The target is the tyrosine-protein kinase ephrin type A/B receptor-like domain-containing protein from Thermodesulfobacterium.

Target sequence: MIRKLKFTGLTMFFIFFLCSNGLARKVVKPYTDYPEVKGAPHFVTKTPKCPKGYSYDPKFEIRNVWEKNKPICYKCPPGFTYAKYKDEEKCIRCKPGWIYDGKSKCIKCPCCGFTLKIINGKYMCVK

Starting minibinder sequence: SPVEYLSDEELDAMSLAELQAYLRWLLEMEEVAREHGYIPPGGPGSPAYDANLRATRERIRRKQQ

Here is the predicted structure of the unmutated complex.
């Protein structure tokens, strides 16, 4: 009984101590830059089959029958990615080594050992 | 909104392989327009398309010398 209590107390202390101190990390804001933004060729489609090189976006909203809410075939120029930019679908390109944040910015962590993570709804660099 | 093309500055920064891929993108847009009866605003047949196609071909020609 006494040895179990000592072991349990020591184990709890070591586990709690390690948990409290083992997760120290460095967190910094990523660098930001403006993306290249282009409008892309697109047309409305009724089927998920698109012509050569075109990709399907099944975008559908309950509200209205405007083209923006209809399924489309689209194609970005080489090196561009289809993504939202300020809530509109566009073709986006960041500089080499930069990553698009999915909203309006290209982001990059500082060199060496940082990993991009989402903390409190924001991209942060964590080491 | 209308189709937007790479600028002369962007084309100048491209390798031969990149320019050839871009030329394919331009030509495929015309092929799709012909086959599916849809020409996007600023697409094939527009002055912007023609100028960009010409500028792309000229740069390819120069790099193949």
């Amino acid at each position: 009984m006494i040895r179990k209590l000592k072991f349990t107390g020591l184990t709890m202390f070591f586990i709690f101590f390690l948990c409290s101190n083992g997760l120290a990390r460095k967190v910094v804001k990523p660098y930001t830059d403006y993306p290249e933004v282009k409008g892309a060729p697109h047309f409305v489609t009724k089927t998920p089959k698109c012509p050569k090189g075109y990709s399907y976006d099944p975008k559908f909203e309950i509200r209205n029958v405007w083209e923006k809410n209809k399924p489309i075939c689209y194609k970005c120029p080489p090196g561009f990615t289809y993504a939202k930019y300020k809530d509109e679908e566009k073709c986006i390109r960041c500089k080499p080594g930069w990553i698009y944040d999915g909203k309006s910015k290209c982001i990059k962590c500082p060199c060496c050992g940082f990993t991009l993570k989402i903390i409190n709804g924001k991209y942060m660099c964590v080491k | 909104s209308p189709v937007e093309y790479l600028s002369d500055e962007e084309l100048d920064a491209m390798s031969l392989a990149e320019l050839q891929a871009y030329l394919r993108w331009l030509l495929e847009m015309e092929e799709v327009a012909r086959e599916h009866g849809y020409i996007p605003p600023g697409g094939p047949g527009s002055p912007a398309y023609d100028a960009n196609l010409r500028a792309t071909r000229e740069r390819i020609r120069r790099k193949q010398q």

All structures and outcomes described here are computational predictions, and none was measured in an assay.

The first design carried L6M, and predicted binding was essentially unchanged. In the binder's N-terminal loop, L6 had rested against target F80. Methionine kept that contact and also reached target K38, while binder E10 lost its salt bridge to target R93. The gain and loss may have offset each other, and the starting sequence remained the working design.

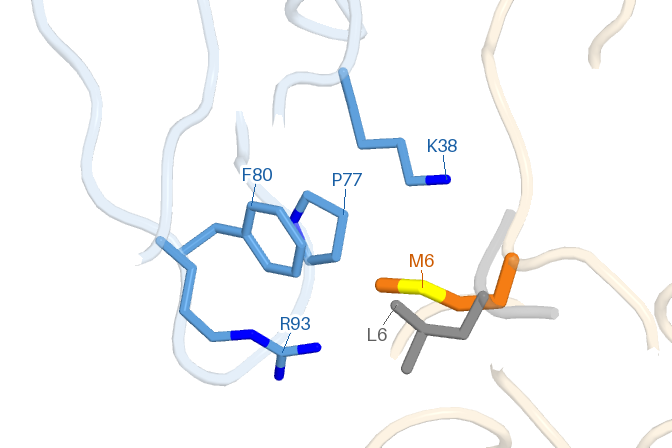
L6M near target K38, P77, F80 and R93, with the old side chain in gray, the new one in orange and target residues in blue. Throughout, dashed lines are the polar contacts of just the one model drawn; the text follows the consensus of the predictions, so the two can differ.

With W25F, the modelled interaction became much weaker. W25, in the binder's second helix, lay against target P41 and the stretch from K75 to P78, and hydrogen-bonded to the backbone of C76. Phenylalanine covered the same residues but had no counterpart to the indole NH. In this setting, the loss of that bond or of some ring surface probably mattered.

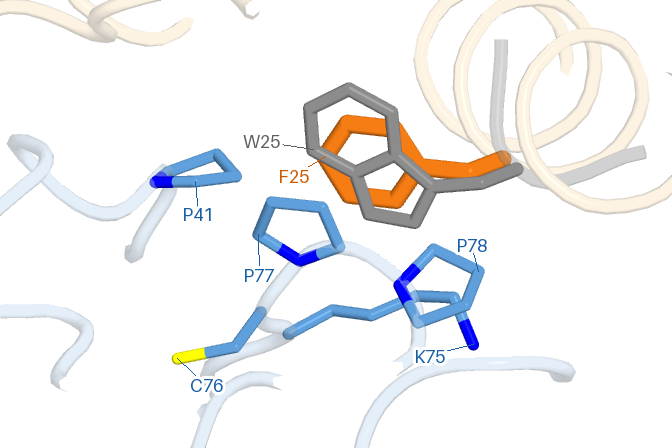
W25F beside target P41, K75, C76, P77 and P78.

V32F underperformed by a wide margin in silico. Farther along the same helix, the valine had nestled against target F43, P51 and Y54. The phenylalanine variant could not be placed reliably on the target, so its contacts are unknown, but a large ring may not fit where a compact side chain did.

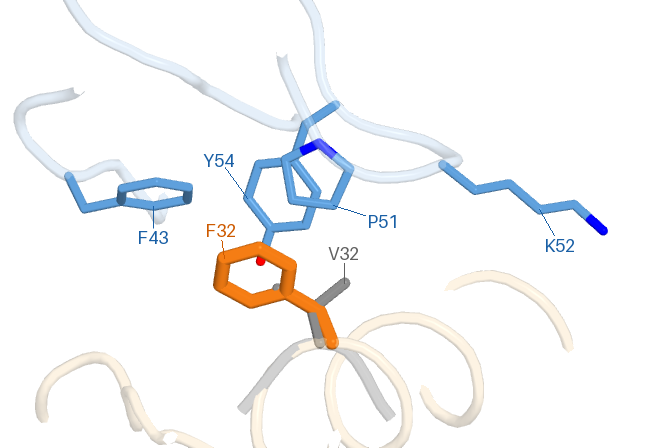
V32F with target F43, P51, K52 and Y54.

Changing V3 to leucine, V3L, brought a large predicted loss. This residue of the binder's opening loop had touched target P41, and the variant gave no dependable model of the complex. Both side chains are hydrophobic, which suggests that length or branching mattered here.

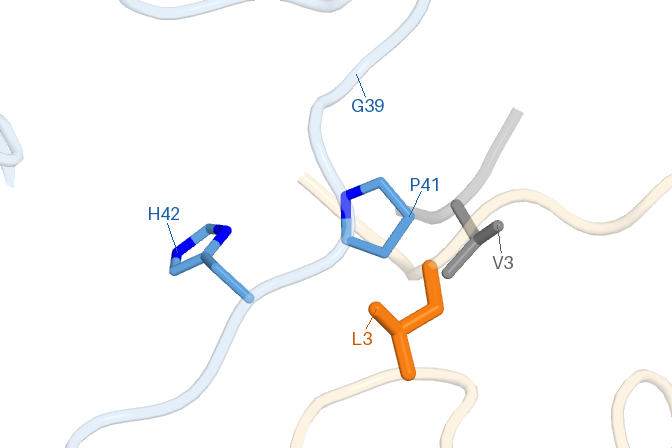
V3L next to target G39, P41 and H42.

The modelled interface deteriorated sharply with Y22W. The tyrosine, in the second helix, had leaned on target P77, a common pairing of an aromatic ring with a proline. With tryptophan, the binder's position became uncertain. Aromatic character alone was evidently insufficient, perhaps because the indole has a different size and outline.

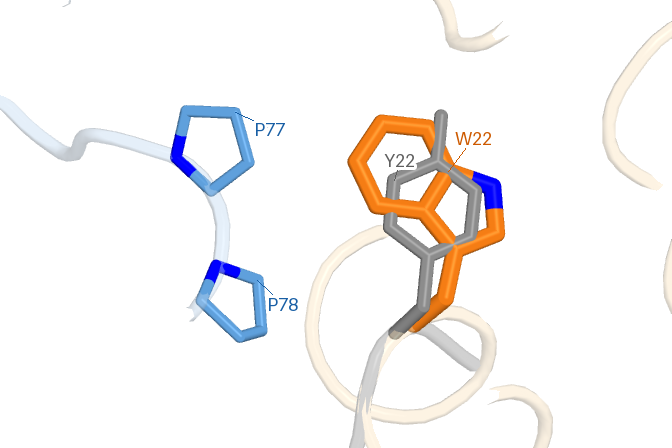
Y22W alongside target P77 and P78.

Predicted binding was greatly reduced by L6D. The change put a short, charged side chain where leucine had met target F80, and no credible bound arrangement emerged. A carboxylate is costly to shield from water and would be a poor partner for the phenyl ring.

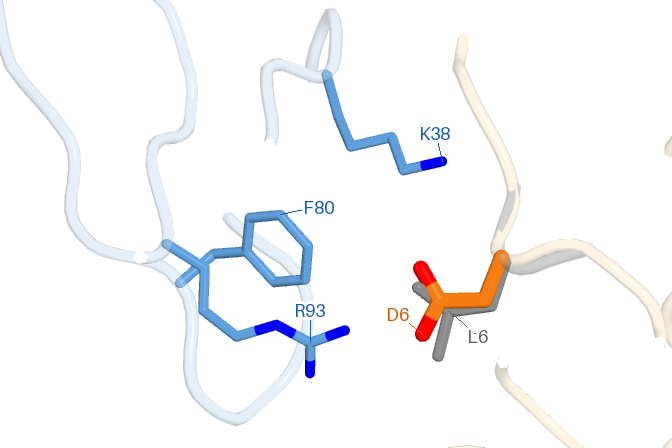
L6D, overlaid on the earlier design's pose, with target K38, F80 and R93.

L6I also produced a steep predicted loss. Isoleucine is as hydrophobic as the leucine that had contacted target F80, yet the complex could no longer be modelled with confidence. Since methionine was tolerated, the position may need a nonpolar side chain that does not branch immediately beside the backbone.

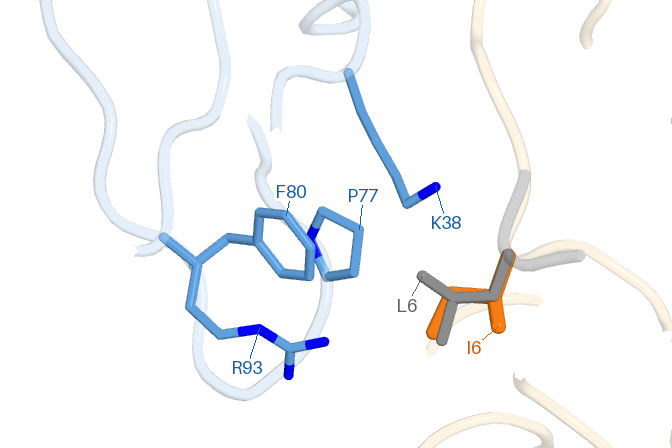
L6I among target K38, P77, F80 and R93.

The design bearing E28V fell far below the working design in silico. From the second helix, E28 had formed a salt bridge with target K75, and its replacement left the binding geometry unresolved. Valine cannot pair with a lysine's charge and is also less suited to a helix, so either effect could have contributed.

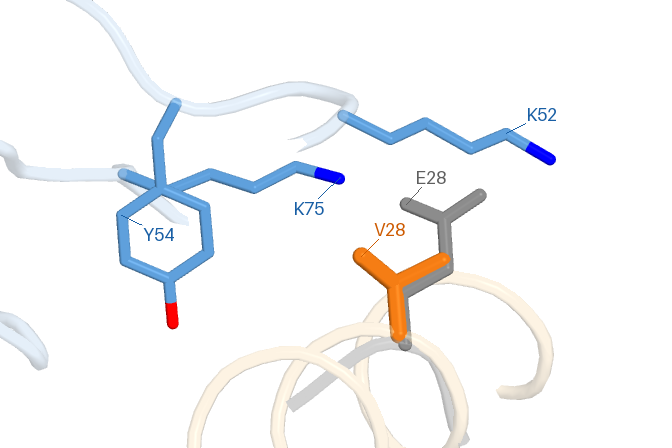
E28V, superimposed on the earlier design's pose, near target K52, Y54 and K75.

Y22V made the modelled interaction far weaker. It removed the ring that had lain against target P77, and the variant found no well-defined position. With both a larger and a smaller residue faring badly, tyrosine appeared to offer a particular match of reach and shape.

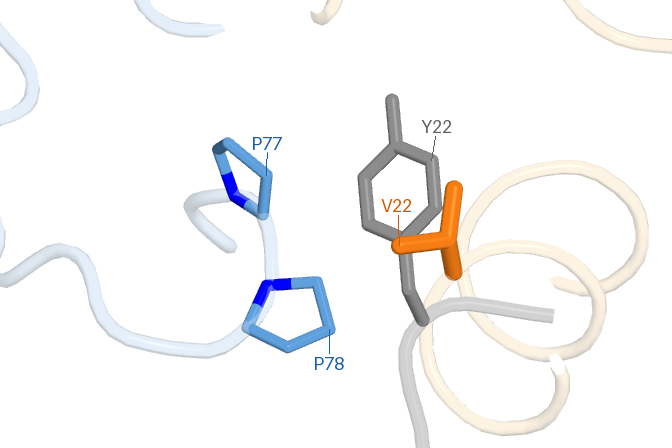
Y22V facing target P77 and P78.

A large predicted loss followed W25M. Tryptophan had spread across target P41 and K75 to P78, whereas the methionine variant yielded no trustworthy complex. A flexible, narrow side chain is probably a poor substitute for a flat ring on this proline-rich surface.

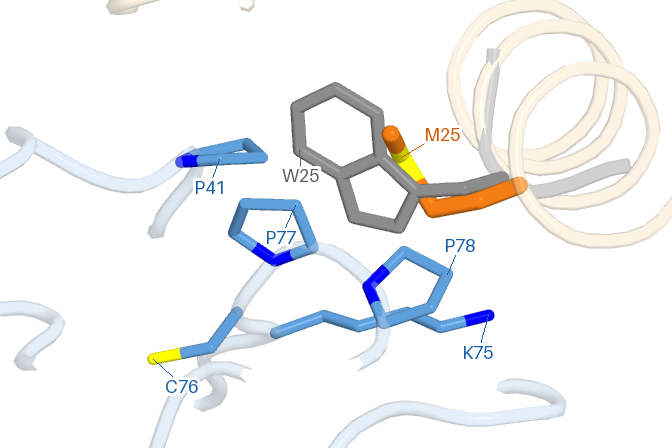
W25M, placed on the earlier design's pose, with target P41, K75, C76, P77 and P78.

With E4Q, predicted binding was reduced. In the binder's opening loop, E4 had packed against target K38 and G39. Glutamine kept the K38 contact and one hydrogen bond to the G39 backbone, but lost the packing on G39 and the bond between the two main chains.

Elsewhere, binder H36 gained contact with target T45 and a hydrogen bond to the backbone of K46, while binder M29 drew away from target P41 and binder V32 from target P51. Removing a negative charge near a lysine may have loosened the loop and shifted the binder, although E4 had shown no salt bridge.

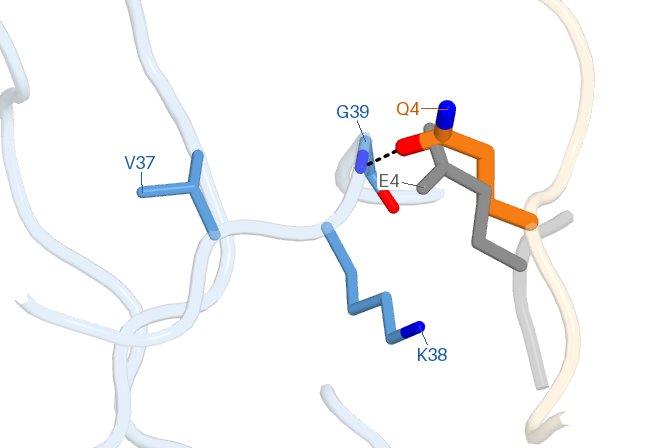
E4Q beside target V37, K38 and G39.

M29Y outperformed the working design in silico. In the second helix, methionine had touched only target P41. Tyrosine retained that contact, extended to target H42 and hydrogen-bonded to its backbone. A ring ending in a hydroxyl plausibly suits a site where a proline adjoins an available backbone polar group.

The surrounding contacts changed too. Binder L6 reached target K38, binder A33 met target F43, and the backbone of binder H36 bonded to target T45. Binder A21, Y38 and P40 lost their respective contacts with target P78, F43 and P41, so the gain may partly reflect a resettling of the interface. M29Y was carried forward into the working design.

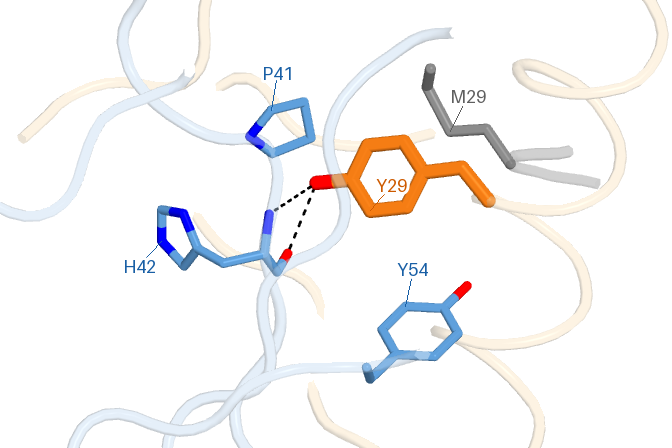
M29Y with target P41, H42 and Y54.

W25F was then made in the presence of Y29, and the modelled interface improved. As before, phenylalanine kept the packing against target P41 and K75 to P78 and gave up the hydrogen bond to C76. These contacts do not explain why a formerly damaging change now helped. Positions 25 and 29 lie one helical turn apart and both touch target P41, so the smaller ring may fit better beside tyrosine. The working design now carried W25F+M29Y.

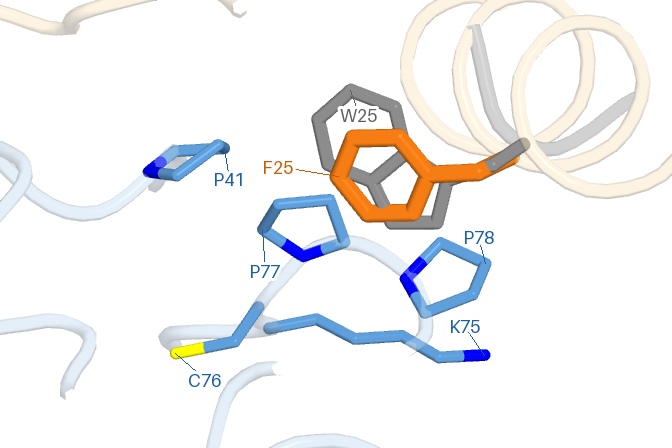
W25F in the Y29 background, with target P41, K75, C76, P77 and P78.

F25M cut predicted binding severely. Without the phenyl ring that had covered target P41 and K75 to P78, the binder had no reliable placement. Methionine had now fared poorly here with either residue at binder position 29, supporting the inference that this surface needs an aromatic face.

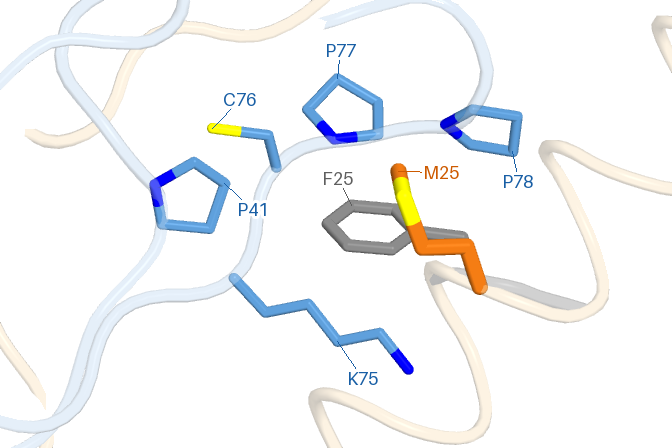
F25M, overlaid on the earlier design's pose, against target P41, K75, C76, P77 and P78.

For V32W, the modelled interaction was much weaker. Valine's fit against target F43, P51 and Y54 gave way to a complex too uncertain to interpret. Together with the phenylalanine result, this pointed to limited room at the position.

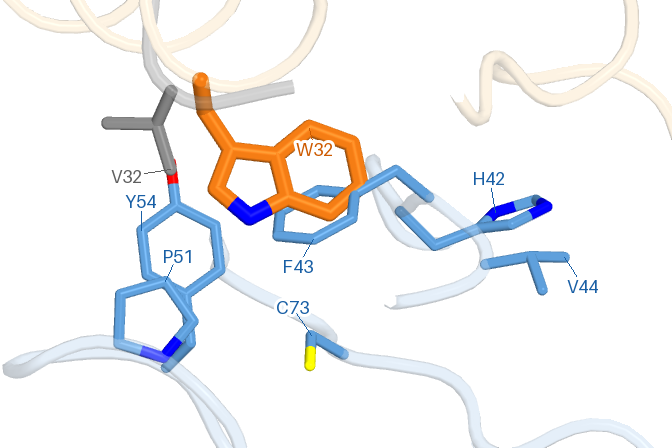
V32W, superimposed on the earlier design's pose, amid target H42, F43, V44, P51, Y54 and C73.

R34E left predicted binding about where it was. Both arginine and glutamate, at this position in the second helix, only grazed target K46. Reversing a charge in the vicinity of a lysine might seem helpful, but the side chain was probably too peripheral to matter. The working design kept R34.

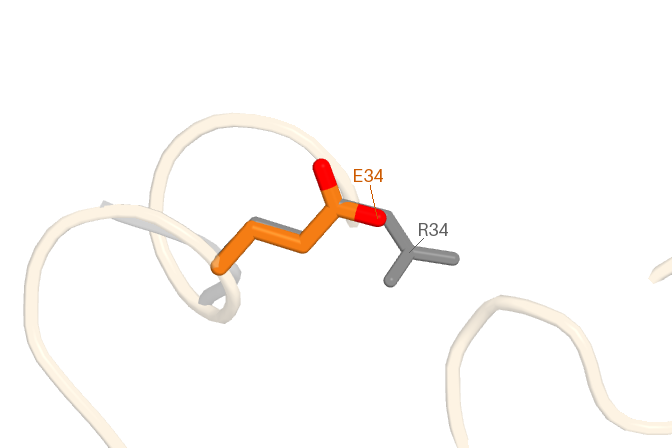
R34E, with no target residue close enough to be drawn.

F25L underperformed heavily in silico. Leucine replaced the ring lying on target P41 and K75 to P78, and no convincing bound structure resulted. Like methionine, it is hydrophobic but lacks the broad, planar surface that seems to suit these prolines.

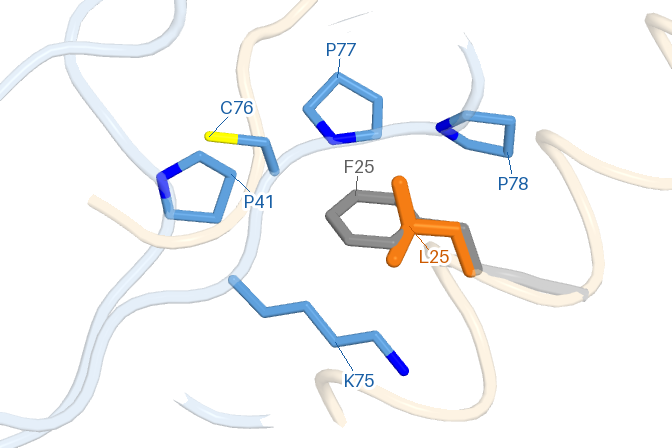
F25L, placed on the earlier design's pose, near target P41, K75, C76, P77 and P78.

The best design overall was W25F+M29Y, which had a confidently modelled interface and far outperformed the starting sequence in silico.

Final sequence: SPVEYLSDEELDAMSLAELQAYLRFLLEYEEVAREHGYIPPGGPGSPAYDANLRATRERIRRKQQ

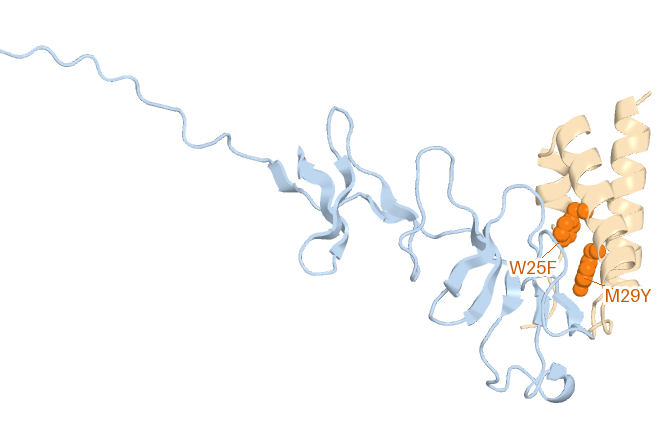
The whole final complex, with the target in pale blue, the binder in pale orange and the side chains that differ from the start as orange spheres.

For this target, the predictions favor a helix that presents well-fitted aromatic rings to a proline-rich surface. Binder Y22 rests on target P77, F25 spans target P41 and K75 to P78, and Y29 contacts target P41 and H42 while bonding to the H42 backbone. Positions 25 and 29 are best chosen together, since phenylalanine was preferred to tryptophan only with tyrosine at 29. On the same helix, the models favor acidic E28 opposite target K75 and compact V32 against target F43, P51 and Y54.

In the opening loop, they favor binder V3 on target P41, E4 along target K38 and G39, and leucine or methionine at position 6 against target F80. The final model also has binder S1 bonding to target E88 and K90, E10 pairing with target K38, and the segment from H36 to P41 meeting target H42 to V44, K46, P51 and W66, although these binder residues were never varied.

The predictions argue against aliphatic residues at binder position 25, large rings at 32, valine at 28, glutamine at 4, and aspartate or isoleucine at 6. Even similar-looking replacements, such as leucine at 3 or tryptophan at 22, were costly in the models, so the exact shape of a side chain appears to matter as much as its chemical class.